# A minibinder on the face of a four-helix bundle

The binder covers a helical surface of its target, a four-helix bundle protein from Bacteroidota, where aromatic and leucine side chains lie among lysines and glutamates.

Target: MRDYQKLDVWKKSHLMVLYVYKFILPDFPAHEKYDLQSQVKRAAYSVPLNIVEGAGRRTEKDFAHFLDNALGSVQEMEYACFLAKDLEYLEESKYLEIYKMVGEVKAMLIGLIKHLRP

Starting binder, 75 residues: DERLEELKKRGKELAKERKKEGLSEKELKYILEQLDKILEEVEKVDNFVDKESAKLIIKAFEIKIEVVKKIKELQ

Predicted structure:
């Protein structure tokens, strides 16, 4: 089992979630509270939660499975944030920052999954 | 801990610098670069998960948003 607090991908995803909660979610209009805003919120926190659960697993196969789930969540959030930008809920500067963080987390997840699945 | 206190001091200096009037686009981009370095370095502190690290991260992002807006106003 791994200590998730030593995983760079977890640290990056945690920064990403802090950014989403503090600077992305507040920009959504009230009518999106149970719709697009909720989807962005759930996708965001699901990324580090899946990494944490996978780190607690005994096999690399199980770990990689949870990293697949985290990858799916980061891709879901990527689209939802892009949609929020196109709907003009997000300023361009905020979208570019979250886009950068999503890309970093996604790349780290892909690389780690490849390492675990020879 | 000493590492985190140094990062907080640097963050406070950049917070003051971004409020100065007449900053050029080059100076604003330098502030962004320094904020990115703070965000990278905070990931390496032993107490990354504590409350003070989270406050620094949030403040650094807040300043980045403000500085990016100022750069766009110059363009």
């Amino acid at each position: 089992m791994r200590d998730y607090q030593k995983l760079d991908v977890w640290k990056k995803s945690h920064l990403m979630v802090l950014y989403v909660y503090k600077f992305i979610l507040p920009d959504f209009p009230a009518h999106e509270k149970y719709d697009l805003q909720s989807q962005v919120k759930r996708a965001a926190y699901s990324v580090p939660l899946n990494i944490v659960e996978g780190a607690g697993r005994r096999t690399e196969k199980d770990f990689a499975h949870f990293l697949d789930n985290a990858l799916g969540s980061v891709q879901e959030m990527e689209y939802a944030c892009f949609l929020a930008k196109d709907l003009e809920y997000l300023e361009e500067s905020k979208y570019l920052e979250i886009y950068k963080m999503v890309g970093e987390v996604k790349a780290m997840l892909i690389g780690l999954i490849k390492h675990l699945r020879p | 801990d000493e590492r985190l206190e140094e990062l907080k001091k640097r963050g406070k200096e950049l917070a003051k610098e971004r409020k100065k009037e007449g900053l050029s686009e080059k100076e604003l981009k330098y502030i962004l670069e320094q904020l990115d370095k703070i965000l990278e370095e905070v990931e390496k502190v032993d107490n990354f998960v504590d409350k003070e690290s989270a406050k620094l991260i949030i403040k650094a992002f807040e300043i980045k948003i403000e500085v990016v807006k100022k750069i766009k106003e110059l363009q």

The binder presents its helices 2 and 3 and the loop between them. Every swap is made in the binder, and each step is compared with the best design so far. All structures and binding effects here come from computation, not measurement.

## The aromatic contacts and a nearby salt bridge

Step 1. Binder F61, in helix 3, rests against target Y19, F23, E97 and M101. Is F to L at position 61 deleterious to binding?

Prediction: Yes, strongly, and no reliable bound arrangement emerges. Leucine probably cannot replace the ring's broad contact with the target's aromatics.

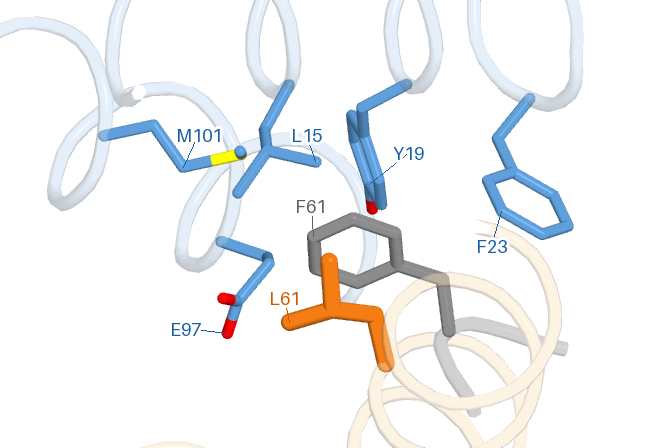
F (gray) to L (orange) at position 61, with target L15, Y19, F23, E97 and M101 in blue. Only one of the repeated predictions is pictured each time, with dashes for its possible hydrogen bonds; the description keeps to bonds found in a majority of the models.

Step 2. Binder F48, in the loop, lies against target W10, K11, H14 and L15. If F to H at position 48 were the only difference, would binding remain the same?

Prediction: No, it would fall sharply, leaving the binder's placement uncertain. Histidine's ring may be too small and polar for this patch.

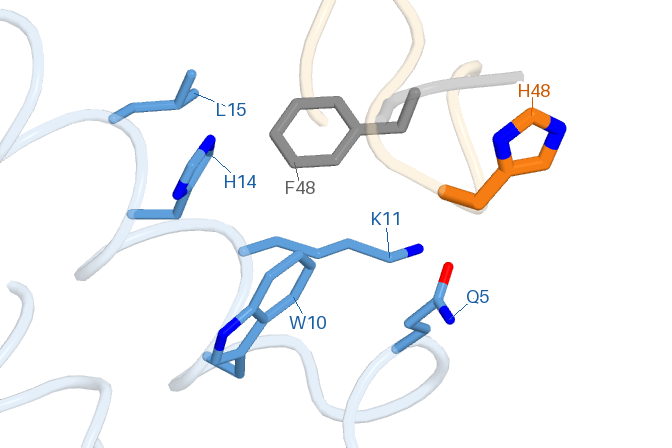
F to H at position 48, beside target W10, K11, H14 and L15.

Step 3. Binder K64, in helix 3, forms a salt bridge with target E97, near the like charge of target K100. Does K to G at position 64 enhance affinity?

Prediction: No, affinity is greatly diminished, with no dependable model of the complex. Glycine cannot form the bridge and may also loosen the helix.

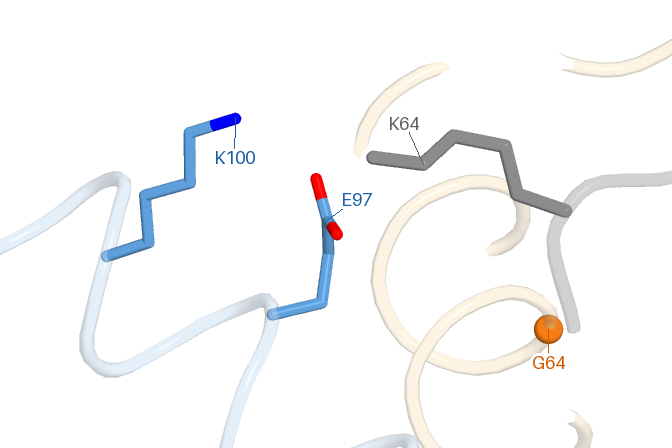
K to G at position 64, overlaid on the earlier pose, with target E97 and K100.

Step 4. Binder F48 meets the patch around target W10, and binder F61 the patch around target Y19. Does F to Y at both positions 48 and 61 make this a weaker binder?

Prediction: Yes, much weaker, and its position is unresolved. The added hydroxyls may be costly to bury, though neither swap can be blamed individually.

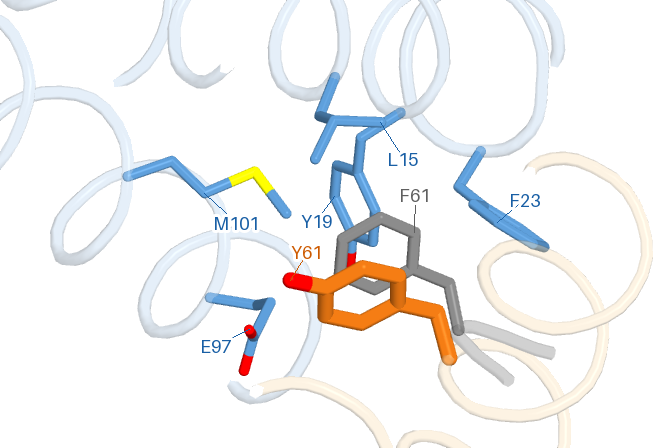
F to Y at position 61, among target Y19, F23, E97 and M101.

## The loop

Step 5. Binder F48 touches target W10 and L15 as well as K11 and H14. Does F to E at position 48 weaken or strengthen the grip?

Prediction: It weakens it severely, and no trustworthy pose is found. The nearby target lysine apparently cannot compensate for trading a nonpolar ring for a charge.

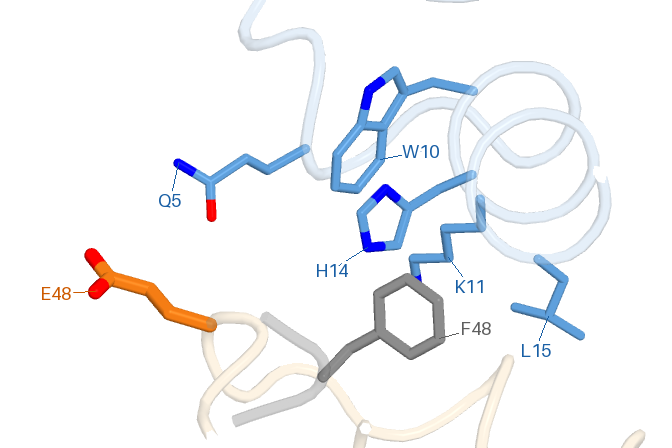
F to E at position 48, overlaid on the earlier pose, with target W10, K11, H14 and L15.

Step 6. Binder V49, also in the loop, leans on target W10. Would the binder bind better or worse after V to D at position 49?

Prediction: Neither, it should be similar. Aspartate only grazes target Q5 and W10, suggesting that valine's contact contributes little. The swap is not kept.

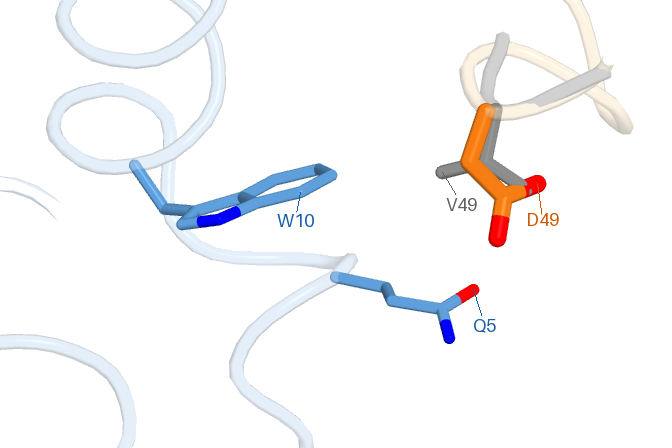
V to D at position 49, near target Q5 and W10.

Step 7. Is F to S at position 48, which removes the ring lying against target W10, K11, H14 and L15, deleterious to binding?

Prediction: Yes, and the docking becomes uncertain. Serine is probably too small and polar to cover the patch. The contacts do not explain why the loss is milder than with histidine or glutamate.

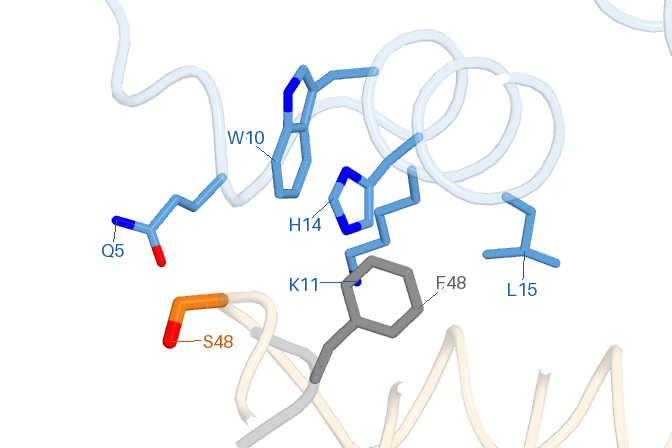
F to S at position 48, overlaid on the earlier pose, with target W10, K11, H14 and L15.

## Along helix 3

Step 8. Binder K64 pairs with target E97, while binder K72 just brushes target E92. If K to T at position 64 and K to R at position 72 were the only differences, would binding remain the same?

Prediction: No, it would drop steeply, with no clear binding mode. Losing the salt bridge would fit both this result and step 3, but the two swaps are not separated.

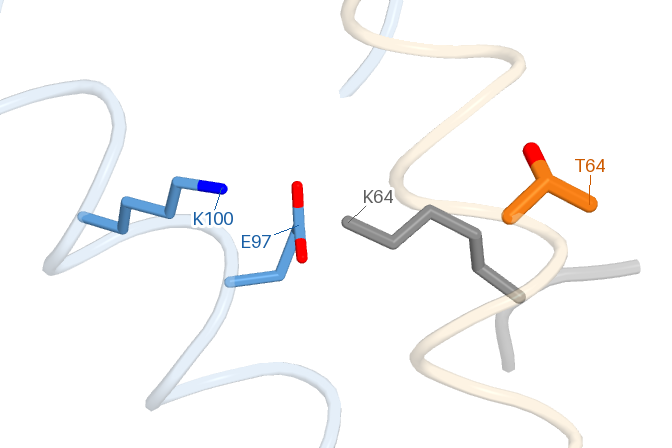
K to T at position 64, overlaid on the earlier pose, with target E97 and K100.

Step 9. Binder F61 and I65 share target Y19 and F23, and the isoleucine also reaches target K94. Does F to M at position 61, with I to P at position 65, enhance affinity?

Prediction: No, it is greatly diminished, and the binder cannot be placed reliably. The missing ring, a proline-distorted helix or both could be responsible.

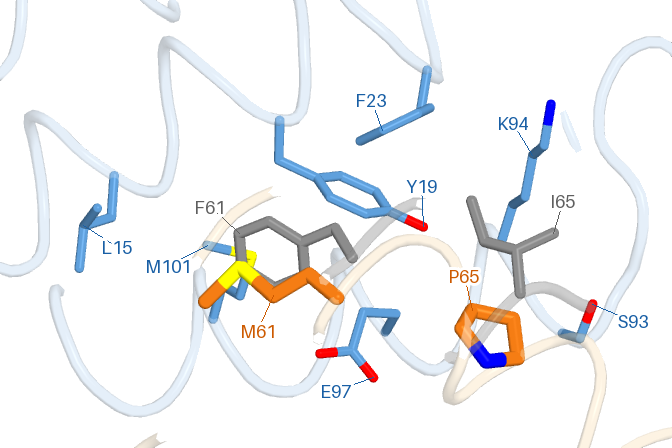
F to M at position 61 and I to P at position 65, with target Y19, F23, K94, E97 and M101.

Step 10. Binder A54 scarcely reaches target L18. Does A to E at position 54 make this a weaker binder?

Prediction: No, a stronger one. Glutamate settles against target L18, probably using the nonpolar stem of its longer side chain. This variant replaces the starting binder as the best design so far.

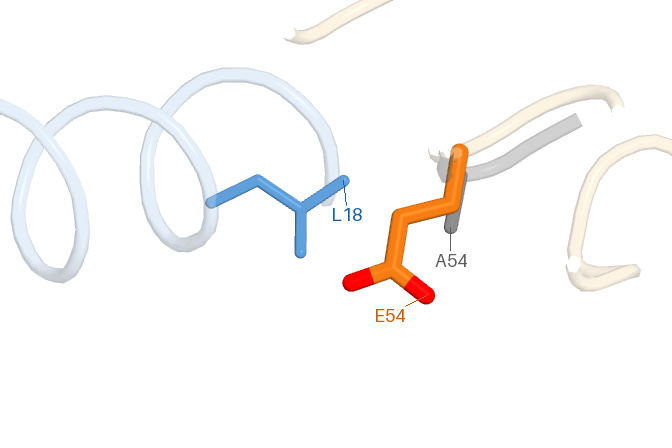
A to E at position 54, beside target L18.

Step 11. Binder F61 still sits among target Y19, F23, E97 and M101. Does F to E at position 61 weaken or strengthen the grip?

Prediction: It weakens it greatly, leaving no convincing pose. A carboxylate likely suits this largely nonpolar site poorly and may repel target E97.

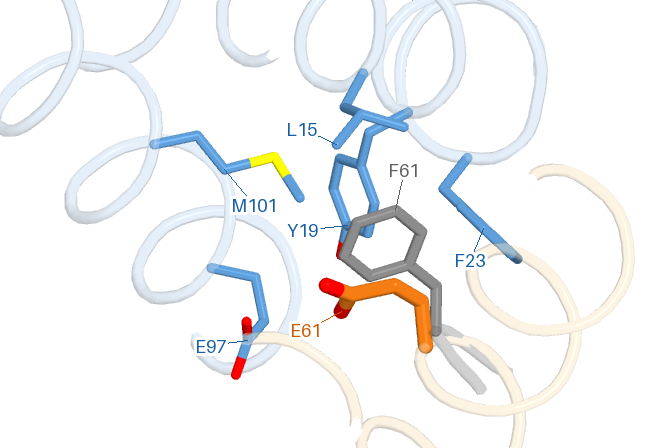
F to E at position 61, with target Y19, F23, E97 and M101.

Step 12. Binder E62 contacts target F23. Would the binder bind better or worse after E to L at position 62?

Prediction: Neither, it should be similar. Leucine touches the same ring, so its extra hydrophobicity seems to add little. Glutamate stays.

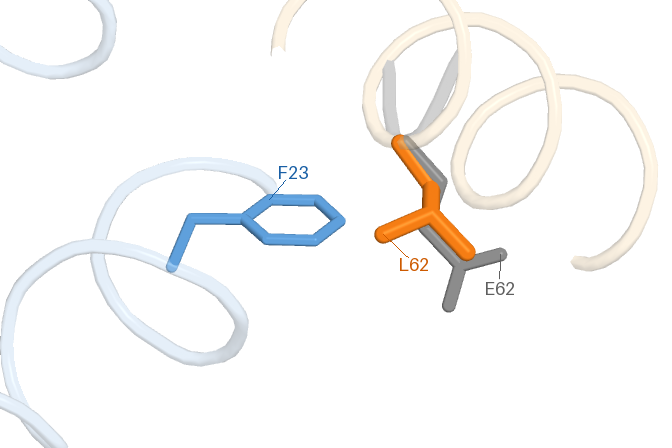
E to L at position 62, beside target F23.

## Helix 2 and the wider interface

Step 13. Binder E43, in helix 2, lies against target K12 and L15, with a salt bridge to that lysine and a backbone hydrogen bond to target K11. Is E to M at position 43 deleterious to binding?

Prediction: No, it is advantageous. Methionine keeps the hydrogen bond and lies along target K11, K12 and L15. Binder L39 now meets target L15, and binder E40 takes over the bridge to target K12. The gain plausibly comes from adding nonpolar contact while preserving a charge pair. The swap is carried forward.

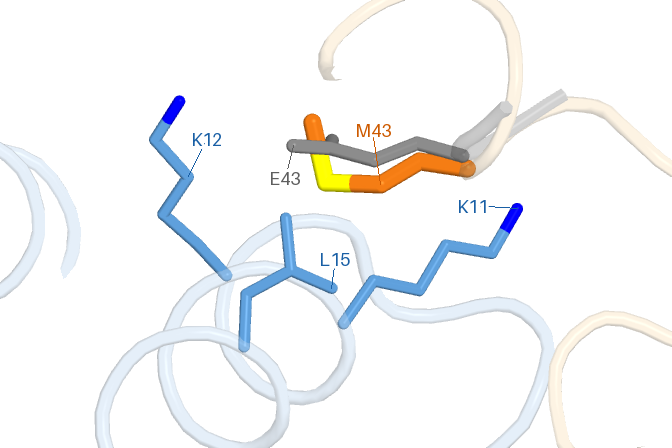
E to M at position 43, with target K11, K12 and L15.

Step 14. Binder F61 contacts target Y19, F23, E97 and M101. If F to M at position 61 were the only difference from the best design so far, would binding remain the same?

Prediction: No, it would decrease. Methionine touches target L15, Y19 and F23 but misses E97 and M101. Binder L39, I57 and K64 also lose their packing against target L15, L18 and E97, respectively. The rigid ring may therefore help seat the surrounding interface, and it stays.

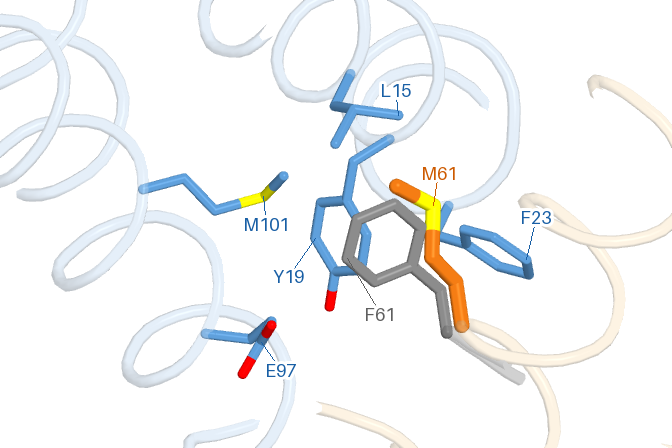
F to M at position 61, with target L15, Y19, F23, E97 and M101.

Step 15. Binder V49 touches target W10, and binder V68, in helix 3, touches target S93. Does V to L at position 49, with V to I at position 68, enhance affinity?

Prediction: Yes, it is enhanced. Leucine reaches target H14 as well as W10, while isoleucine remains on target S93. The larger side chains may fill space better, though neither can be credited alone. Both are kept.

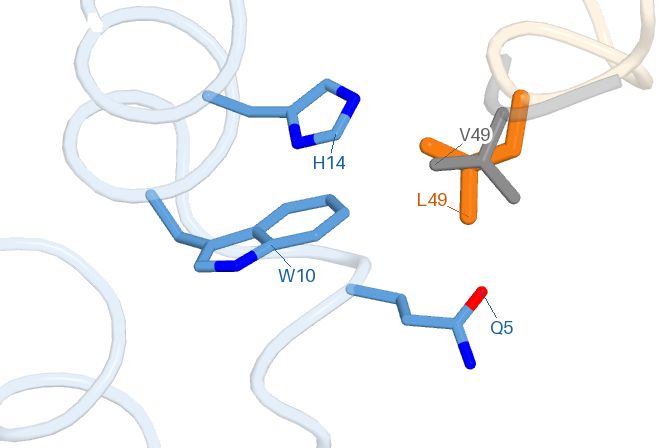
V to L at position 49, near target Q5, W10 and H14.

Step 16. Binder I65, in helix 3, nestles against target Y19, F23 and K94. Does I to P at position 65 make this a weaker binder?

Prediction: Yes, far weaker. Proline gives up those contacts and merely skims target S93, while binder L39 loses target L15. Lacking a backbone NH, proline probably disturbs the helix too, consistent with step 9. The swap is discarded.

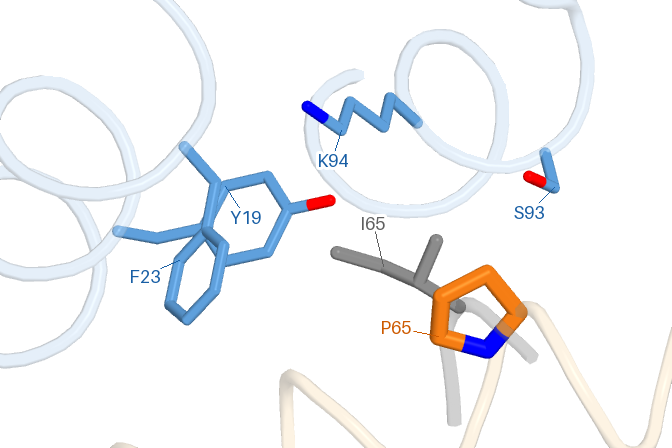
I to P at position 65, with target Y19, F23, S93 and K94.

## The whole interface

The best design overall carries E to M at position 43, V to L at position 49, A to E at position 54 and V to I at position 68. It is predicted to bind far better than the starting binder, with a confidently modelled interface.

Final binder: DERLEELKKRGKELAKERKKEGLSEKELKYILEQLDKILEEVMKVDNFLDKESEKLIIKAFEIKIEVIKKIKELQ

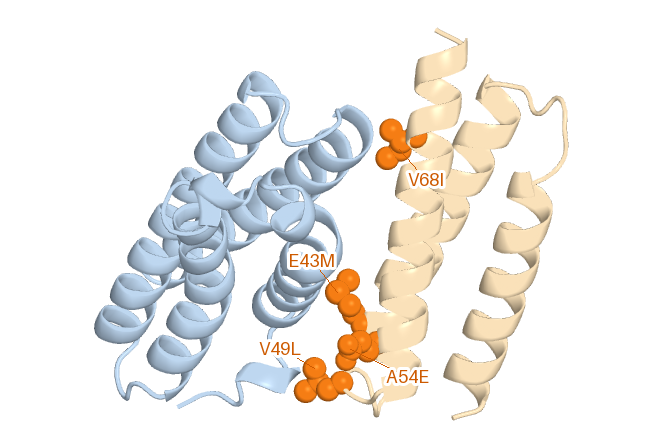
The final complex, with the target pale blue, the binder pale orange and the swapped side chains as orange spheres.

The predictions favor phenylalanine at binder positions 48 and 61, one against target W10 and L15, the other against target Y19 and F23. They also favor keeping binder I65 on that second patch and binder K64 paired with target E97. Around these, modelled gains come from methionine at binder position 43, glutamate at 54, and leucine at 49 together with isoleucine at 68.

Aspartate at binder position 49 and leucine at 62 make little predicted difference. The predictions argue against smaller or more polar replacements for either phenylalanine, against glycine at position 64 and against proline at position 65.